Student: The target is a DUF1476 domain-containing protein from Pseudomonadota, possibly just one domain of it, and the binder is a nanobody.

Target: MGRLFEDRERAEELLFARSEEARFLAHCNALRKLAAYAGERRGLDMQATETYAETLISLSVEGHRDAELLEQVRADIAARNDTIDASEMTAVFGRCLASAAEEMRATR

Starting nanobody: QVQLVESGGGLVRTGGSLRLSCAASGSSFIVLLWKWYRQAPGLQREWIATILLPARKQYASSVEGRFTGSRENEETVYLYLNNLEPEDTAVYYCEVFVLSGFRSYWGQGTQVTVSS

In silico complex, binder last:
Amino acid sequence: MGRLFEDRERAEELLFARSEEARFLAHCNALRKLAAYAGERRGLDMQATETYAETLISLSVEGHRDAELLEQVRADIAARNDTIDASEMTAVFGRCLASAAEEMRATR
Amino acid sequence: QVQLVESGGGLVRTGGSLRLSCAASGSSFIVLLWKWYRQAPGLQREWIATILLPARKQYASSVEGRFTGSRENEETVYLYLNNLEPEDTAVYYCEVFVLSGFRSYWGQGTQVTVSS
């Protein structure tokens, strides 16, 4: 393979790697924002909110789907005698995803 | 607060092998990804490898097949350098991206020198 093709192949490789990394980090950031929202409703302090974010992210990397995570968050909010229905929980997470994605585009 | 220490560099002959390590320490934290880079004198820093949670690995084509990254535990990763060539001579750096503060940290690097 000539040097020109090697340089192009390397550039494409880096773009793919950064894309996967960016998607992973954006999803983690969305879960971090979801944990912050739930933390406010549950009266958690900053450290407890961070620990909650760790929990959601760990469940996600273990293979739990977003829908399962949202149900867990709803249950945790309900345990504090506060309620949020499933459609509102989904809307909150949608905003978390959008905000996380926007932050990834803004950090060039 | 997280501190990183790279180690394992040294002087080896062409064809030799080294194992680099990157150890993270600090209060309770979770690492979201690990990256390895290198920088030879007068050149730009070059990405070499990424280890994403849960265990996905990506390598630059210049080192694929010769270098292998592995996660020892939640605080330590290794980079195995095999079949080293003089052009692999560089300072090797580790970067970690952590959940706490949602930011990255860098080590100070470890020197690898490959002689003819």

What is the site like?

Tutor: It is a helical surface where the target's hydrophobic Phe24, Leu25 and Ile57 lie among charged residues, including Glu20, Glu21, Arg32, Glu50 and Glu54. Numbering is sequential along each chain, with no antibody scheme, and residues belong to the binder unless marked as the target's. All structures and outcomes here are computed, and none is backed by experiment.

Student: Should the first round's replacements, Phe29 to Ser, Arg56 to Pro, Gln58 to Glu and Phe102 to Met, be avoided?

Tutor: Together, yes: predicted binding drops sharply. In CDR2, Arg56 loses its salt bridge and Gln58 its hydrogen bond to target Glu20. In CDR3, Phe102 lies against target Leu25, Cys28, Asn29 and Arg32, whereas methionine keeps only Arg32. Any of these losses could contribute.

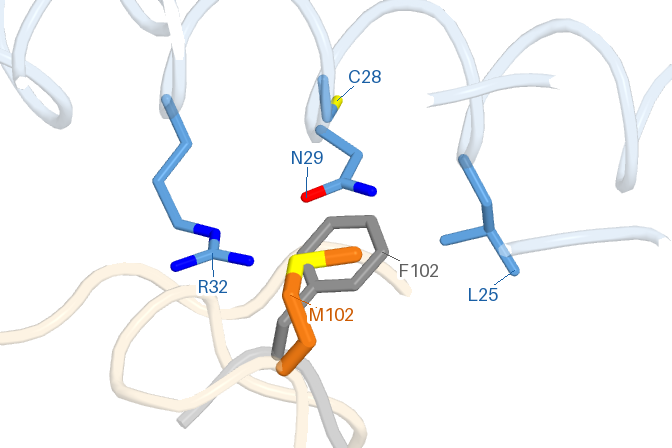
Phe102 to Met beside target Leu25, Cys28, Asn29 and Arg32, with the old side chain gray, the new one orange and target residues blue. Each close-up shows one of several predicted models, with close polar atoms joined by dashes; a bond that most other predictions lack is treated as absent in the text.

Student: Rate Ser28 to Asn, Phe29 to Ser and Leu99 to Ala.

Tutor: Beneficial, the predictions say, so all three enter the working design, our best so far. In CDR1, Ser29 hydrogen-bonds to target Glu54 where phenylalanine had no steady contact, while Asn28 only grazes it. Ala99 trades leucine's packing for a backbone hydrogen bond to target Arg32. The new polar contacts may explain the gain.

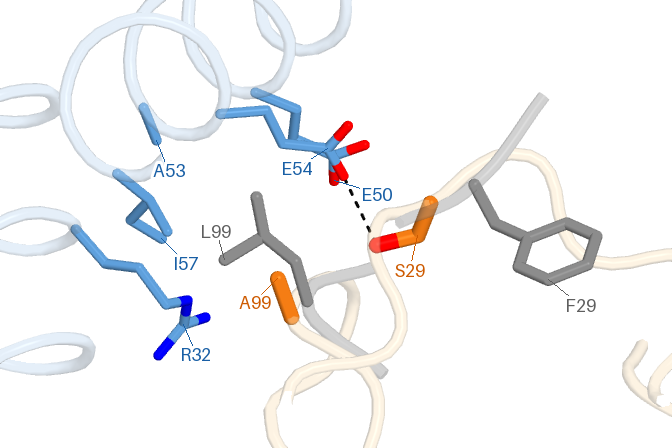
Leu99 to Ala and Phe29 to Ser, with target Arg32, Glu54 and Ile57.

Student: Would Leu53 to Ile, Phe97 to Leu and Ser100 to Asp count as affinity maturation?

Tutor: No, predicted affinity erodes badly. Positions 53 and 97 still touch target Val61 and Leu25, respectively. But Asp100 puts a negative charge near target Glu50, which serine merely brushed, so repulsion is a plausible cause.

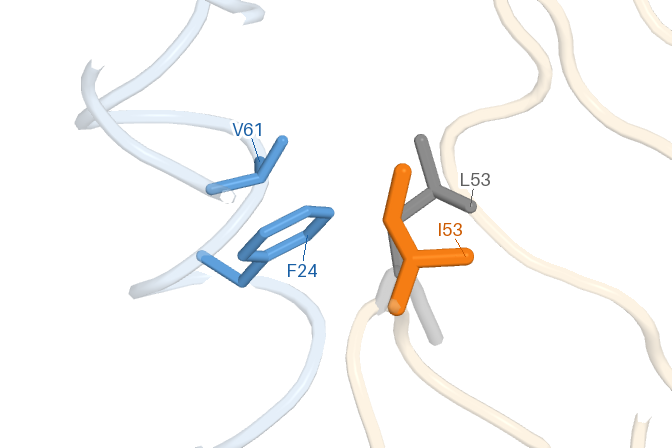
Leu53 to Ile, with target Phe24 and Val61.

Student: Do Ile30 to Asn, Leu52 to Lys and Arg56 to Tyr leave the target bound more firmly?

Tutor: No, far less firmly in the prediction, which finds no reliable binding arrangement. The round removes Ile30's packing against target Glu54, Leu52's against target Phe24 and its neighbours, and Arg56's salt bridge. Their separate effects can't be told apart.

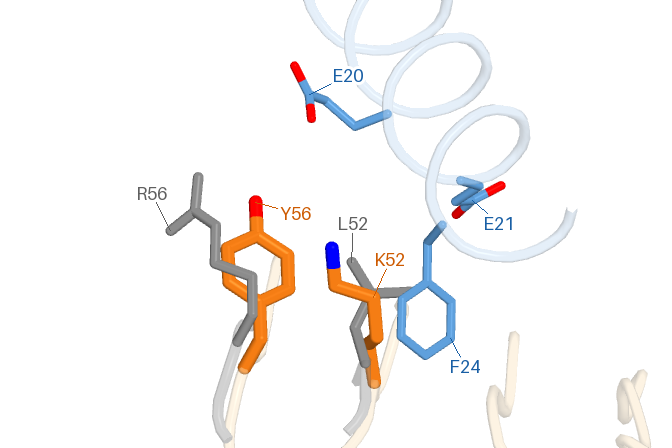
Leu52 to Lys and Arg56 to Tyr, with target Glu20, Glu21 and Phe24.

Student: Tell me if Lys35 to Leu compromises binding.

Tutor: Yes, predicted binding is severely compromised. Lys35, in CDR1, rests against target Glu21 and forms a salt bridge with it, while leucine hardly reaches it. As this replacement comes alone, it suggests that Glu21 needs a positive partner.

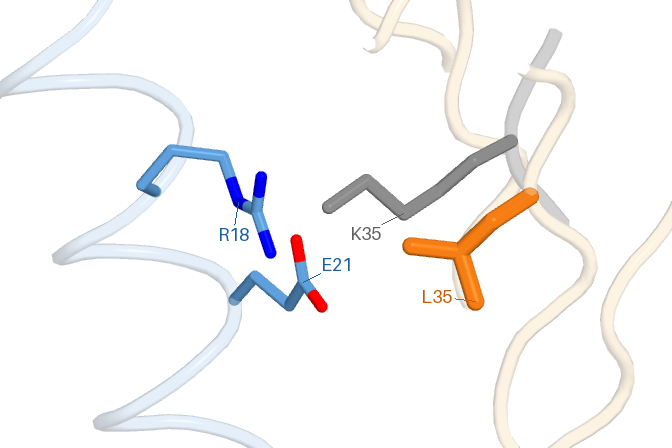
Lys35 to Leu, with target Arg18 and Glu21.

Student: Do you estimate that Leu53 to Glu, Ser100 to Gly and Phe102 to Tyr strengthen, weaken or preserve binding?

Tutor: They weaken it greatly, by this estimate. Glu53 gives up leucine's contact with target Val61, and its charge probably suits that hydrophobic spot poorly. Tyr102 gains a hydrogen bond to target Leu25's backbone but loses target Met104. Gly100, like serine, makes little contact, and Ala99's hydrogen bond disappears.

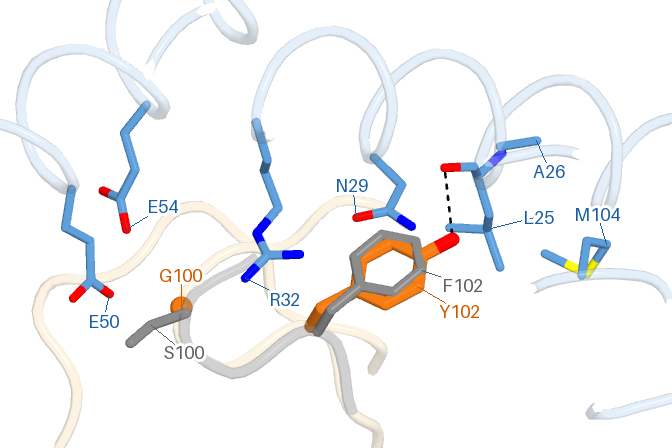
Phe102 to Tyr and Ser100 to Gly, with target Leu25, Arg32, Glu50 and Met104.

Student: Should Leu53 to Phe, Gln58 to Asn and Phe102 to Val be avoided?

Tutor: As a set, yes: modelled binding falls steeply. Phe53 still meets target Val61, but the shorter Asn58 loses the hydrogen bond to target Glu20, and Val102 misses target Leu25 and Met104. Ser29 and Ile30 also release target Glu54, so the damage seems spread out.

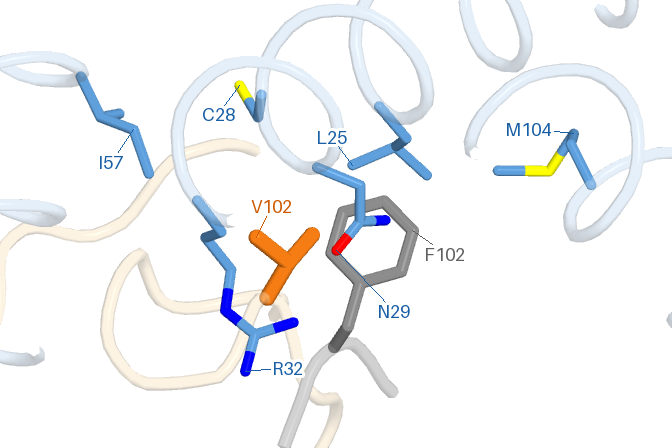
Phe102 to Val, with target Leu25, Asn29, Arg32 and Met104.

Student: How would you rate Pro54 to Phe, Ala99 to Gly and Phe102 to Tyr?

Tutor: Most likely very harmful, with no trustworthy complex predicted. The original residues touch target Val61, Arg32 and Leu25, among others. Replacing proline and adding glycine could loosen both CDR2 and CDR3, though there are no new contacts to confirm that.

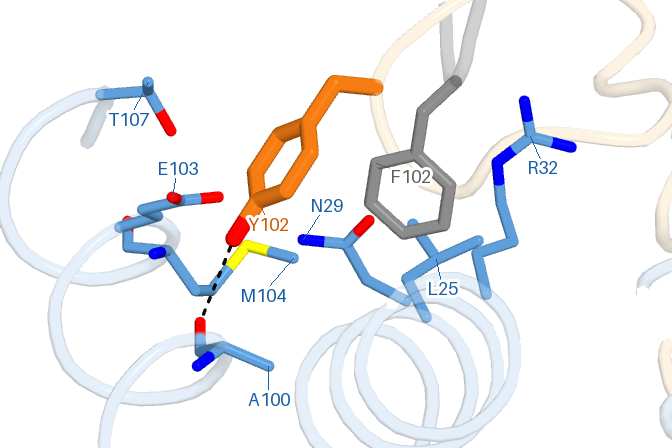
Phe102 to Tyr, with target Leu25, Asn29, Arg32 and Met104.

Student: Would Leu53 to Ile, Arg56 to Tyr and Gln58 to Asp mature affinity?

Tutor: No, predicted affinity stays about flat. Ile53 adds target Phe24 to its Val61 contact. Tyr56 leans on target Glu20 without a salt bridge, and Asp58 has no steady partner. The polar links to Glu20 are thus dispensable here, perhaps offset by new packing and a hydrogen bond from Ser100 to target Glu50.

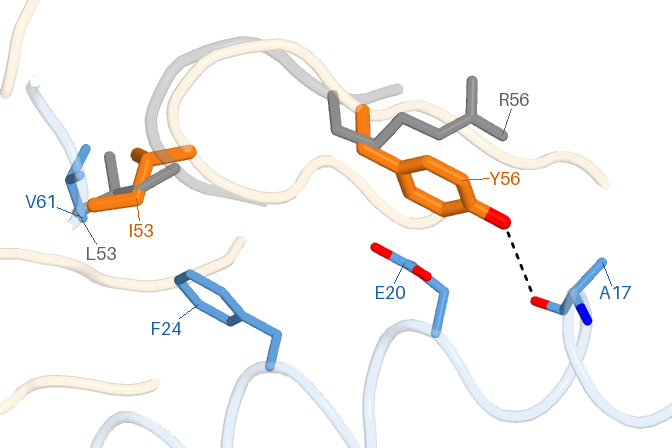
Leu53 to Ile and Arg56 to Tyr, with target Glu20, Phe24 and Val61.

Student: I'm curious whether Ile30 to Leu, Leu53 to Ile, Gln58 to Asp and Ser100 to Arg give a firmer hold.

Tutor: No, the predicted hold is about as firm, so the working design stays. Arg100 forms salt bridges with target Glu50 and Glu54, Leu30 adds target Ile57, and Ile53 adds target Phe24. However, Gln58's hydrogen bond and Arg56's salt bridge to target Glu20 both go. Gains and losses may cancel.

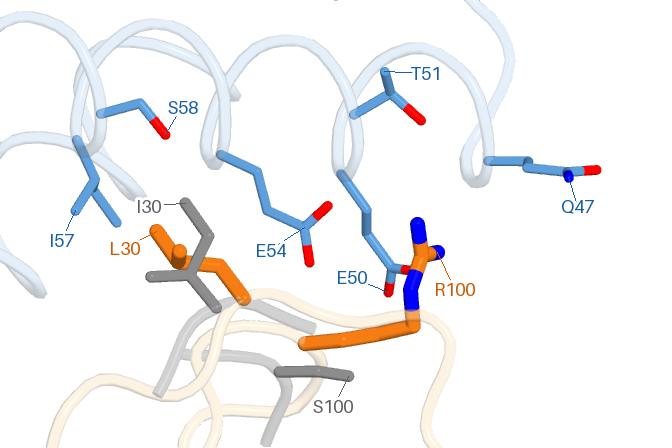
Ile30 to Leu and Ser100 to Arg, with target Glu50, Glu54 and Ile57.

Student: Does Leu33 to Pro compromise binding?

Tutor: Yes, drastically in the prediction, which settles on no dependable complex. Leu33 sits against target Glu21 and Leu25. Proline has less reach and no backbone NH, so it may both remove that packing and distort CDR1.

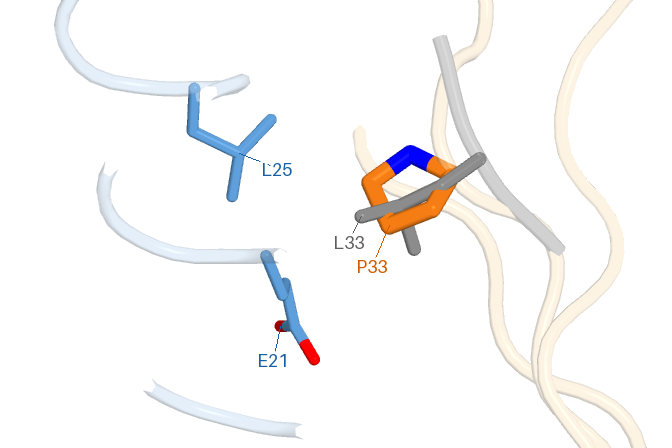
Leu33 to Pro, laid onto the working design's pose, with target Glu21 and Leu25.

Student: What is your best estimate for Ile30 to Tyr?

Tutor: It preserves binding, by this estimate. The ring keeps isoleucine's contact with target Glu54 and extends to target Ile57 and Ser58, while Ser29 loses its hydrogen bond. There seems to be room for bulk without any reward, and Ile30 stays.

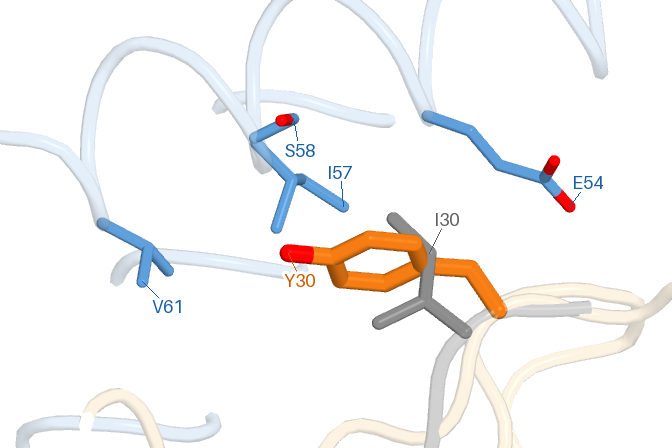
Ile30 to Tyr, with target Glu54, Ile57 and Ser58.

Student: Should Pro54 to Asn be avoided?

Tutor: No, it boosts predicted binding and joins the working design. Proline touched target Val61, whereas asparagine lies against target Phe24. Leu53 also reaches Phe24, and Ile30 and Leu32 reach target Ile57, although Leu52 loses some contacts. Asparagine may let the loops settle better onto these hydrophobic residues.

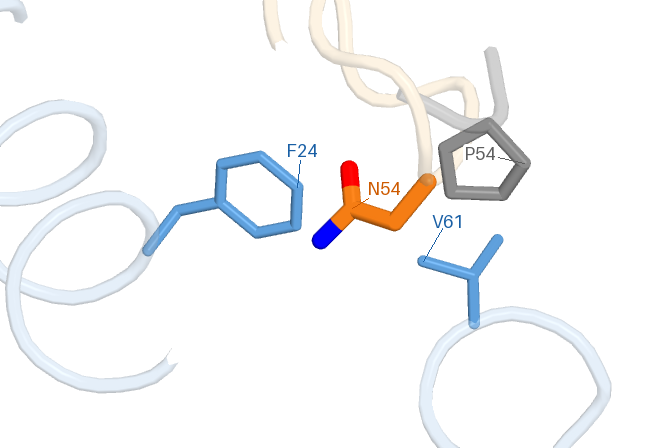
Pro54 to Asn, with target Phe24 and Val61.

Student: Rate Leu52 to Lys, Leu53 to Asp and Phe102 to Tyr.

Tutor: Very harmful, most likely, as no convincing complex is predicted. Both leucines cover target Phe24, and charged replacements would be costly to bury there. Tyr102 also alters the residue facing target Leu25 and Arg32, so the blame remains uncertain.

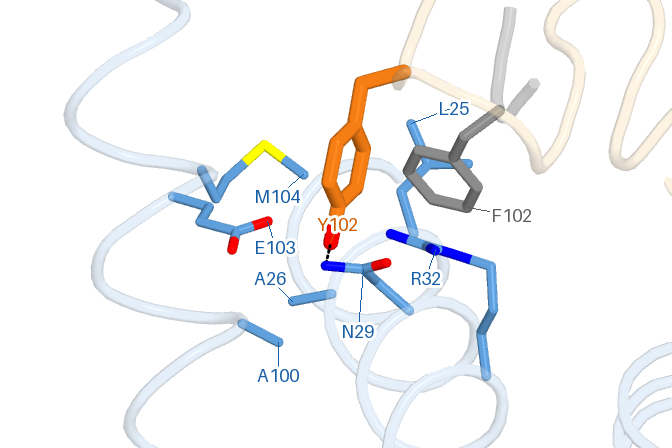
Phe102 to Tyr, with target Leu25, Asn29 and Arg32.

Student: Would Ser29 to Asn, Ile30 to Leu, Val31 to Ile and Ser100 to Arg be affinity-maturing?

Tutor: Yes, predicted affinity improves, and the working design takes all four. Arg100 replaces serine's hydrogen bond to target Glu50 with salt bridges to both Glu50 and Glu54. Leu30 keeps isoleucine's contacts, Asn29 loses a hydrogen bond, and position 31 still has no steady partner. Charge pairing is the likeliest explanation, this time with the links to target Glu20 retained, but it isn't isolated.

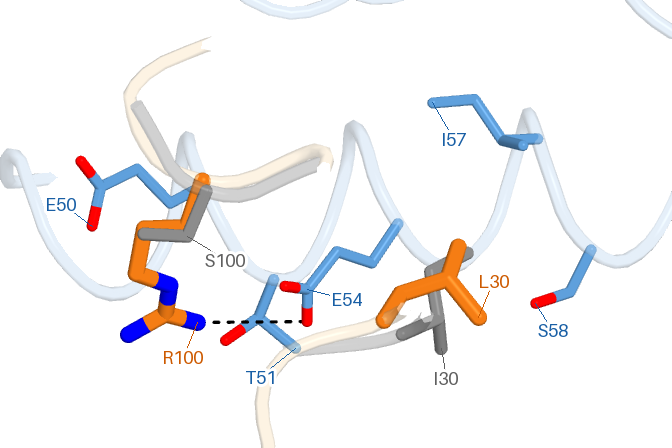
Ile30 to Leu and Ser100 to Arg, with target Glu50, Glu54 and Ile57.

Student: Is the target held more firmly with Asn28 to Pro, Leu52 to Arg, Leu53 to Ala and Arg56 to Pro?

Tutor: No, less firmly, according to the prediction. Position 28 has no steady contact either way, and Arg52 still touches target Phe24. But Ala53 loses Phe24 and only skims target Val61, while Pro56 forfeits the salt bridge to target Glu20. Those losses probably outweigh the contacts gained elsewhere.

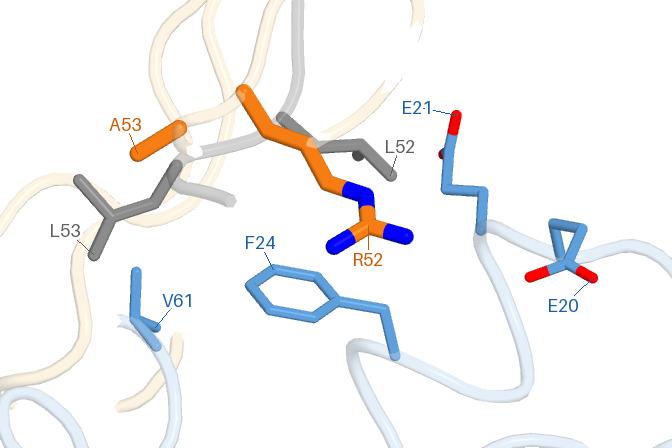
Leu52 to Arg and Leu53 to Ala, with target Glu20, Phe24 and Val61.

Student: Tell me if Lys35 to Arg compromises binding.

Tutor: No, predicted binding is intact, though no better, so lysine stays. Arginine keeps the salt bridge to target Glu21 while coming close to the like-charged target Arg108. Set beside the leucine result, this suggests that the positive charge is what counts.

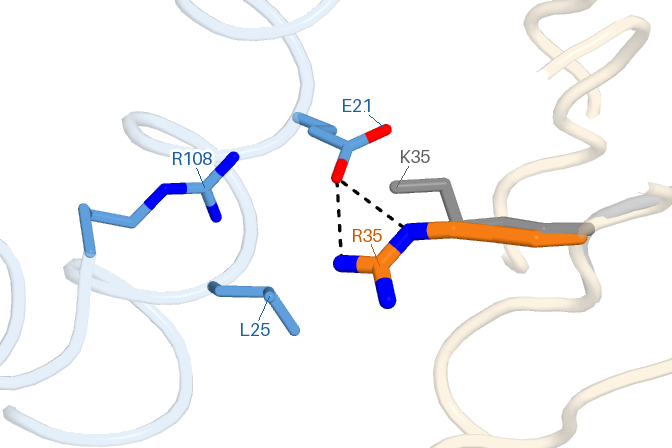
Lys35 to Arg, with target Glu21, Leu25 and Arg108.

Student: Which design is best overall?

Tutor: The working design carrying Asn28, Asn29, Leu30, Ile31, Asn54, Ala99 and Arg100. It is predicted to bind far better than the start, with a confidently modelled interface.

Final nanobody: QVQLVESGGGLVRTGGSLRLSCAASGSNNLILLWKWYRQAPGLQREWIATILLNARKQYASSVEGRFTGSRENEETVYLYLNNLEPEDTAVYYCEVFVARGFRSYWGQGTQVTVSS

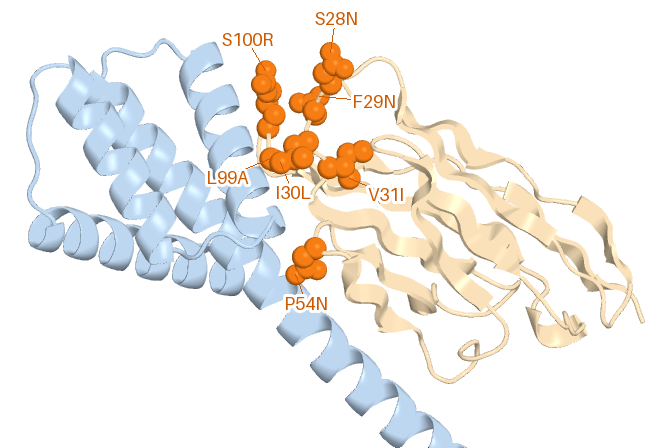
The whole final complex, with the target pale blue, the binder pale orange and side chains that differ from the start as orange spheres.

Student: So what does this target want from a binder?

Tutor: The predictions favor hydrophobic packing flanked by positive charges. Single replacements support lysine or arginine at 35 for target Glu21, leucine over proline at 33, and asparagine over proline at 54, beside target Phe24. Position 30 accepts isoleucine, leucine or tyrosine.

Combined rounds point more tentatively to Arg100 for target Glu50 and Glu54, a small Ala99 by target Arg32, Leu52 and leucine or isoleucine at 53 over target Phe24, and Phe102 against target Leu25. Arg56 and Gln58 pair with target Glu20 but can sometimes be traded. Leu32, Phe97 and framework Trp47 supply further packing.

The predictions argue against losing the charge at 35, proline at 33 or 56, charges at 52 or 53, and aspartate at 100. Every round that replaces Phe102 also fares badly, though always alongside other changes.